Q: How does the starting design, a 63-residue minibinder, sit on cell division protein ZapA?

Target: MEKPTVAVDILGKSFNINCPKGHEAELKEAAEYLNSQMRELRASGKAVGLEKIAIITALNITHDLLSSRSYARSNEQQLRELTSQLDSALGQQSKAG

Starting design: VDFEDFYEEYRRNGPGSALREILRRLEEIAERLRNGDVDDDTIEDLIFVVLMAVFILFIRRSS

Computed backbone of the complex, before any changes:
């Protein structure tokens, strides 16, 4: 009850998030960015369906993380594996759909 | 998973440690999706963890 929460809306899904005190603005900014990326992807018509939009957005964020020099060396294997797993999920989701 | 726990990992052990935890969670979710567990809870988990990743990118940028 005393934990600060921030309500965010991402592609019509509502999340109530226990936010670290003093970082509500950053959380809202991050949510707005993520929502913007997902809505742009949906509007482009290149991905249809919430699961595809979410997976492709995760791939895009992973690529942003890979371009970060402070993370690239220490996390490169995990990021490569994640990218492969997300790509596989897209193939299965499309085929199974 | 509690967003505050991820933020505390970021604060205590640095952004690399927090990112590693986020990637581990994303890997678990991707495996669930690859195995055909495509339900609303799994998609919500994915969106939530991606939000954590964006949040860390944003607070790192602001710092």
């Amino acid at each position: 009850m005393e934990k600060p929460t921030v309500a965010v809306d991402i592609l019509g899904k509502s999340f109530n998030i226990n936010c670290p005190k003093g970082h509500e603005a950053e959380l809202k900014e991050a949510a707005e960015y993520l929502n913007s990326q997902m809505r742009e992807l949906r509007a482009s018509g290149k991905a249809v369906g919430l699961e595809k939009i979410a997976i492709i957005t995760a791939l895009n964020i992973t690529h942003d993380l890979l371009s970060s020099r402070s993370y690239a060396r220490s996390n490169e294997q995990q990021l490569r594996e994640l990218t492969s797993q997300l790509d596989s999920a897209l193939g299965q989701q499309s085929k199974a759909g | 998973v509690d967003f505050e726990d991820f933020y505390e990992e970021y604060r205590r052990n640095g952004p690399g440690s927090a990112l590693r935890e986020i990637l581990r969670r994303l890997e678990e979710i991707a495996e669930r999706l690859r195995n055909g567990d495509v339900d609303d809870d799994t998609i919500e988990d994915l969106i939530f963890v991606v939000l954590m990743a964006v949040f860390i990118l944003f607070i790192r940028r602001s710092s």

A: The binder's third helix lays Ile47, Val50, Leu51 and Val54 across a hydrophobic surface that includes target Phe15, Leu27, Leu34 and Ile61. Its second helix follows the target from Tyr71 to Gln92, and its first reaches target Ile17, Pro20 and His23. All structures and binding effects here are computed, not measured, and may be mistaken. Each mutant is built on the template, the best design so far.

Q: How would Val50→Phe, Leu51→Tyr and Phe55→Leu change the binder's engagement with the target?

A: They are predicted to weaken it greatly, so the template stays. In the third helix, Val50 rests against target Leu34, Ala58 and Ile61, Leu51 against target Leu27, Ala30, Ala31 and Leu34, and Phe55 against target His23, Glu26 and Leu27. The mutant cannot be placed reliably, so crowding by the two new rings is only an inference.

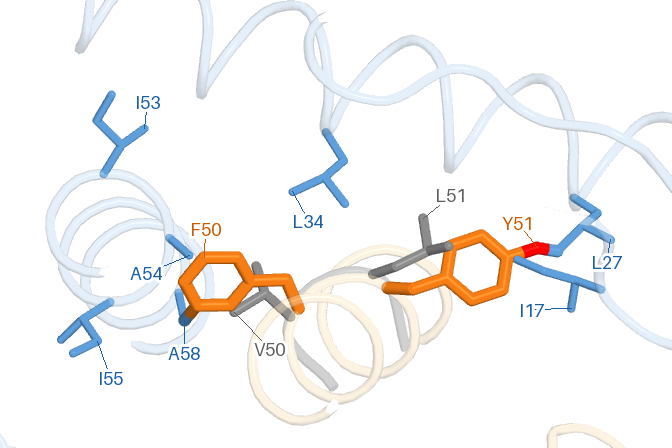
Val50→Phe and Leu51→Tyr, with old side chains gray, new ones orange, and target residues including Leu27, Leu34 and Ala58 blue. Dashes in these pictures mark polar contacts in a single prediction; the description keeps to bonds found in a majority of the models.

Q: Could Asp2→Glu, Leu51→Tyr and Ile56→Thr cost the binder some of its grip?

A: Yes, the predicted grip loosens sharply, and they are dropped. Binder Asp2 pairs with target Lys3 in the template, and Ile56 grazes target Tyr71, but the mutant has no dependable bound structure. Leu51→Tyr is common to both steep declines, suggesting that its hydrophobic pocket cannot accommodate a bulky ring with a hydroxyl.

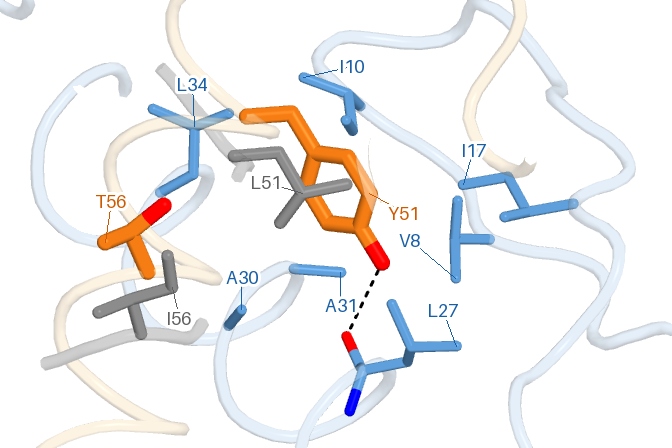
Leu51→Tyr and Ile56→Thr, with target Leu27, Ala30, Ala31 and Leu34.

Q: Will Leu23→Ile and Glu27→Gln let the binder engage more strongly?

A: Yes, more strongly by prediction, and this mutant becomes the template. In the second helix, Ile23 keeps leucine's contacts with target Asn75, Gln78 and Leu79 and adds Leu82. Gln27 still lies against target Leu82 and gains hydrogen bonds to target Gln78 and Gln85. Removing a negative charge near target Glu81 may also help.

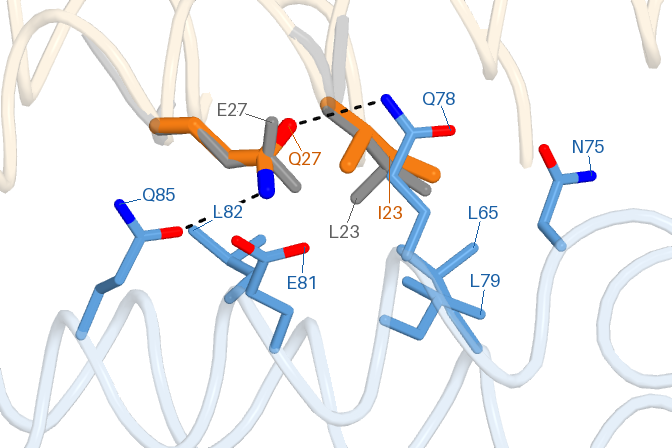
Leu23→Ile and Glu27→Gln, with target Gln78, Glu81, Leu82 and Gln85.

Q: Are Arg20→Asn, Arg34→Gln and Ile59→Asn favourable or unfavourable for binding?

A: Neither; the prediction looks neutral, and the template stays. Asn20 hydrogen-bonds to target Gln78, which arginine only brushes, but binder Gln27 loses its bond there. Gln34 preserves a hydrogen bond to target Ser88 and adds contact with Ala89, while Asn59 gives up most of isoleucine's contact with target Glu26. Gains and losses may cancel.

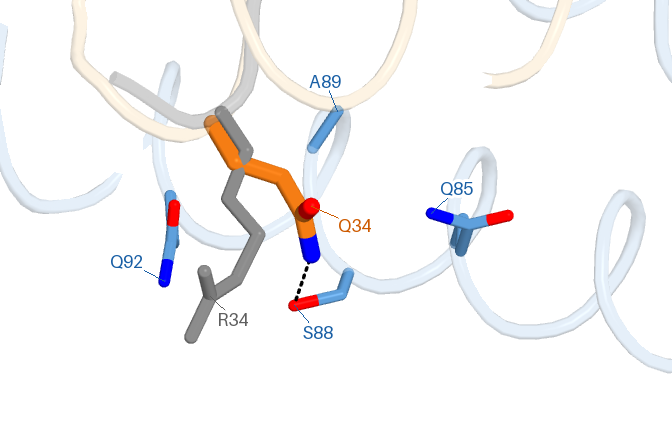
Arg34→Gln, with target Gln85, Ser88, Ala89 and Gln92.

Q: Should I expect Tyr7→Met, Val54→Leu and Ile56→Met to boost binding?

A: No, expect little change, and none is kept. In the first helix, Met7 retains target Pro20 but loses tyrosine's packing and hydrogen bond with target His23. Leu54 trades target Ile61 for Leu34, one hydrophobic partner for another, and Met56 adds a backbone hydrogen bond with target Tyr71.

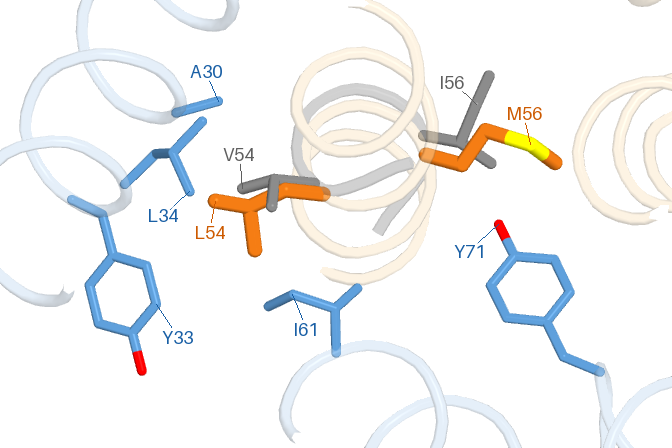
Val54→Leu and Ile56→Met, with target Tyr33, Leu34, Ile61 and Tyr71.

Q: Do Arg11→Lys, Ile23→Leu and Gln27→Glu reduce binding?

A: Yes, they reduce predicted binding, so the template stands. Leu23 loses target Asn75 and Leu82, and Glu27 forfeits the hydrogen bonds to target Gln78 and Gln85. Binder position 11 has no lasting target contact with either side chain, so the two reversions are the likelier cause.

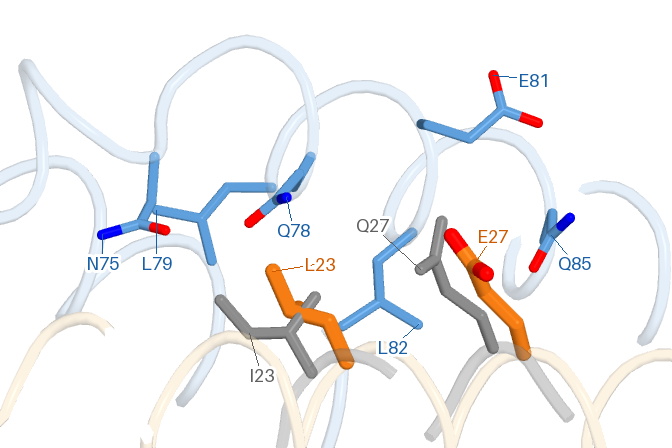
Ile23→Leu and Gln27→Glu, with target Asn75, Gln78, Leu82 and Gln85.

Q: How would Glu44→Asp, Leu57→Met and Phe58→Ile change engagement?

A: They strengthen modelled engagement, and all three third-helix mutations enter the template. Asp44 keeps the salt bridge to target Lys13 but leaves Phe15. Met57 touches target Leu65 and Tyr71, as leucine does. Ile58 stays on target Glu29 and Ala30 while exchanging Tyr33 for Glu26. These modest shifts do not clearly explain the gain.

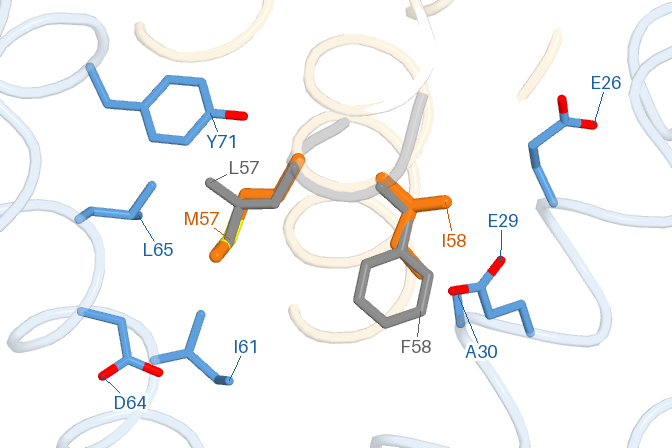
Phe58→Ile and Leu57→Met, with target Glu26, Glu29, Leu65 and Tyr71.

Q: Could Leu46→Asn and Ile56→Val loosen the binder's grip?

A: Yes, the computed grip loosens, and neither is kept. Leu46, in the third helix, covers target Ala54 and Ile55. Asn46 hydrogen-bonds to the backbone of target Ala54 but loses Ile55, probably a poor exchange on a nonpolar patch. Val56 loses only a glancing contact with target Tyr71.

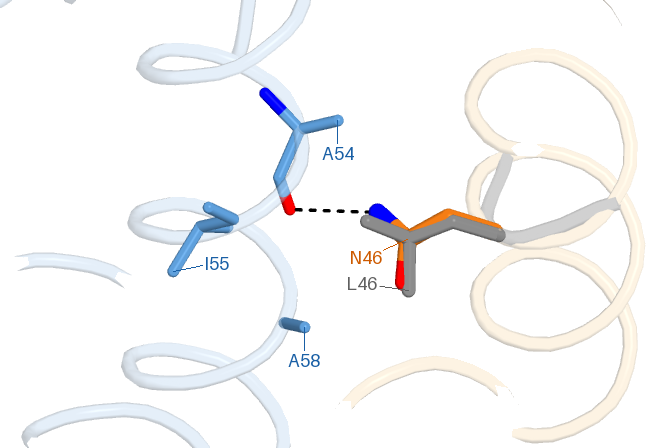
Leu46→Asn, with target Ala54, Ile55 and Ala58.

Q: Will Leu19→Val and Met57→Leu make the binder engage more strongly?

A: No, about as strongly in the prediction, so the template is unchanged. The shorter Val19, in the second helix, stays on target Tyr71 and swaps Leu65 for Asn75. Leu57 meets target Leu65 and Tyr71 just as methionine does, so either hydrophobic side chain seems to serve here.

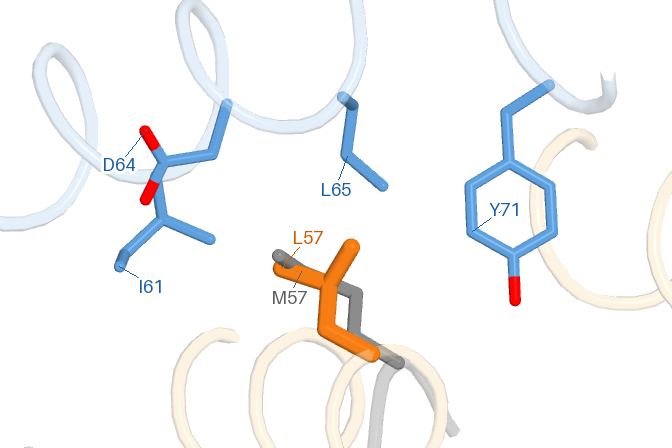
Met57→Leu, with target Ile61, Asp64, Leu65 and Tyr71.

Q: State whether Ile23→Asn and Arg34→Ser are favourable or unfavourable for binding.

A: Unfavourable, as modelled, and both are dropped. Ile23 spans target Asn75, Gln78, Leu79 and Leu82, whereas Asn23 holds only Leu79. Ser34 loses arginine's contact with target Ser88 and merely skims nearby residues. Both mutations thin the second helix's packing, so either could be responsible.

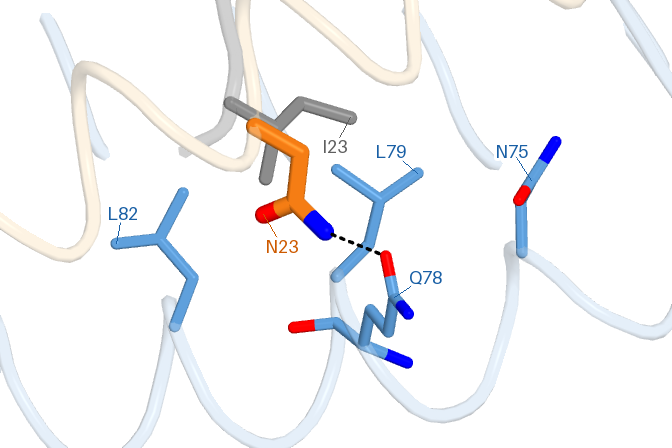
Ile23→Asn, with target Asn75, Gln78, Leu79 and Leu82.

Q: Should I expect a boost from Gln27→Glu, Met57→Leu and Arg60→Ala?

A: No, expect a decline; the template stays. Glu27 loses the hydrogen bonds to target Gln78 and Gln85 and brings a negative charge close to target Glu81. Leu57 keeps its partners, and Ala60 still touches target Tyr71, which points to binder position 27 as the likely cost.

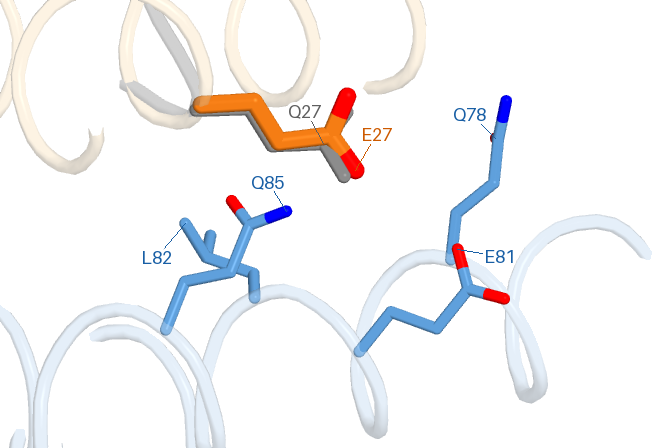
Gln27→Glu, with target Gln78, Glu81, Leu82 and Gln85.

Q: Do Leu33→Met and Leu46→Glu reduce binding?

A: Yes, predicted binding falls steeply, and both are discarded. Met33, in the second helix, leaves target Ile55 for Glu51 and Leu90. Glu46 remains on target Ala54 and Ile55 and also meets target Glu51. Burying a carboxylate on a nonpolar patch beside another acid is plausibly expensive, though Met33 may contribute.

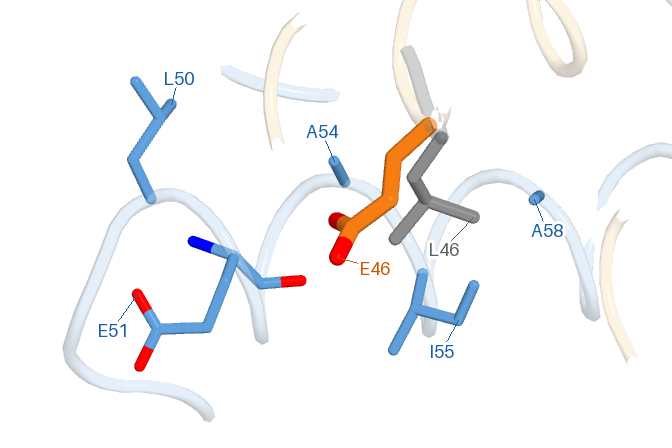
Leu46→Glu, with target Glu51, Ala54 and Ile55.

Q: How would Ile23→Leu, Gln27→Arg and Val50→Ile affect engagement?

A: They leave predicted engagement about the same and are not adopted. Leu23 loses target Gln78 and Leu82, but Arg27 lies along both, reaches target Glu81 and still hydrogen-bonds to Gln85. Ile50 adds target Ile61 to valine's contacts. Binder position 27 thus seems to tolerate a positive charge better than a negative one.

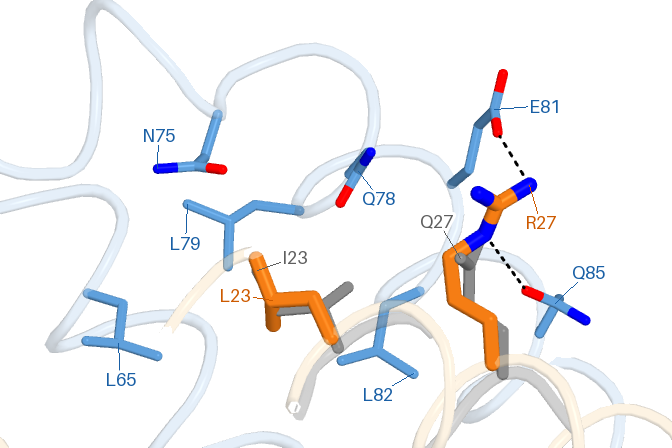
Gln27→Arg and Ile23→Leu, with target Gln78, Glu81, Leu82 and Gln85.

Q: Could Phe6→Leu and Arg34→Gln cost the binder some grip?

A: No, the modelled grip tightens, and both join the template. Where Arg34 simply rests on target Ser88, Gln34 fits against target Gln85, Ser88 and Ala89, hydrogen-bonds to Ser88 and makes a backbone hydrogen bond with Gln92. Neither residue at binder position 6 holds a target contact. Gln34 looks the likelier contributor, but it also appears in an earlier neutral mutant, so the credit is uncertain.

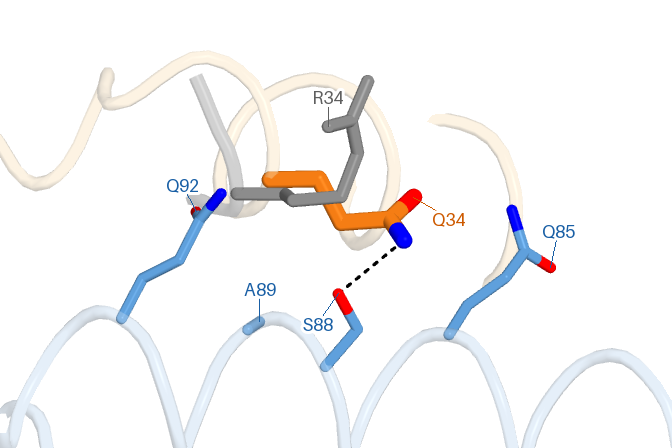
Arg34→Gln, with target Gln85, Ser88, Ala89 and Gln92.

Q: Will Gln27→Glu, Asp44→Glu and Met57→Leu let the binder engage more strongly?

A: No, less strongly by prediction, so the template holds. Glu27 again sits near target Glu81 and loses the hydrogen bond to Gln85. Glu44 keeps the salt bridge to target Lys13, while Leu57 loses target Tyr71. Every mutant restoring Glu27 declines, which supports charge repulsion without isolating it.

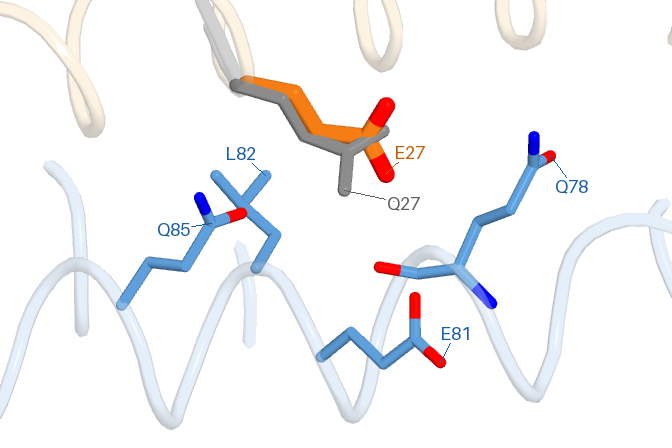
Gln27→Glu, with target Glu81, Leu82 and Gln85.

Q: Are Leu19→Gln, Val38→Thr and Ser62→Asn favourable or unfavourable?

A: Favourable in the prediction, and all three are kept. Gln19 gives up target Leu65 but stays on Tyr71, hydrogen-bonding to target Asn75 and the backbone of Ser70 and Ala72. An amide plausibly suits this loop's available backbone groups. Asn62 turns serine's faint contact with target Glu26 into a hydrogen bond, while Thr38, in a binder loop, remains peripheral.

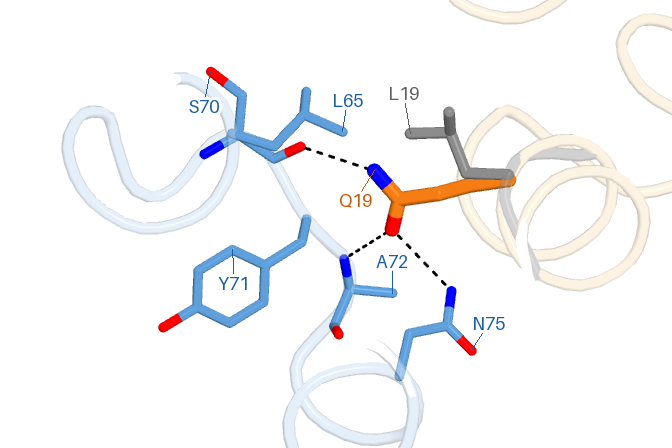
Leu19→Gln, with target Ser70, Tyr71, Ala72 and Asn75.

Q: Which design comes out best overall?

A: That latest template, which is predicted to bind far better than the start, with a confidently modelled interface. It carries Phe6→Leu, Leu19→Gln, Leu23→Ile, Glu27→Gln, Arg34→Gln, Val38→Thr, Glu44→Asp, Leu57→Met, Phe58→Ile and Ser62→Asn.

Final design: VDFEDLYEEYRRNGPGSAQREIIRRLQEIAERLQNGDTDDDTIDDLIFVVLMAVFIMIIRRNS

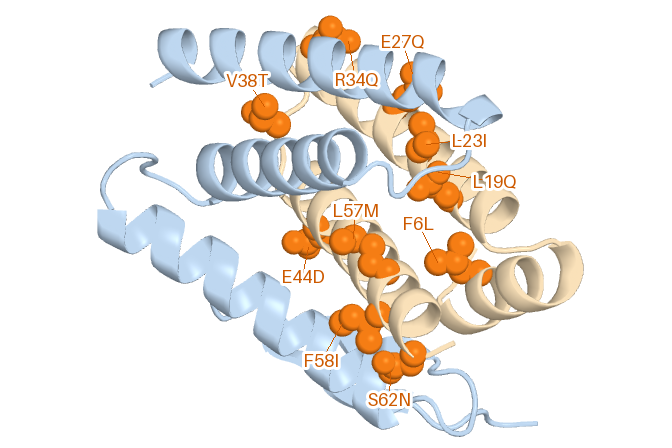
The final complex, with the target pale blue, the binder pale orange and side chains that differ from the start as orange spheres.

Q: What does this target want from a binder?

A: The predictions favour a hydrophobic third helix with aliphatic side chains at its centre: Leu46 on target Ala54 and Ile55, valine or isoleucine at 50 on target Leu34 and Ala58, and Leu51 between target Leu27 and Leu34. At the edges, an acid at binder position 44 pairs with target Lys13, and Asn62 bonds to target Glu26.

Along the second helix, they favour a hydrophobic residue such as isoleucine at 23 and glutamines at 19, 27 and 34, which hydrogen-bond to target Asn75, Gln85 and Ser88 respectively. They disfavour binder designs with tyrosine at 51, asparagine or glutamate at 46, asparagine at 23, or glutamate at 27 beside target Glu81. Because the mutations come in groups, each single-position preference remains an inference.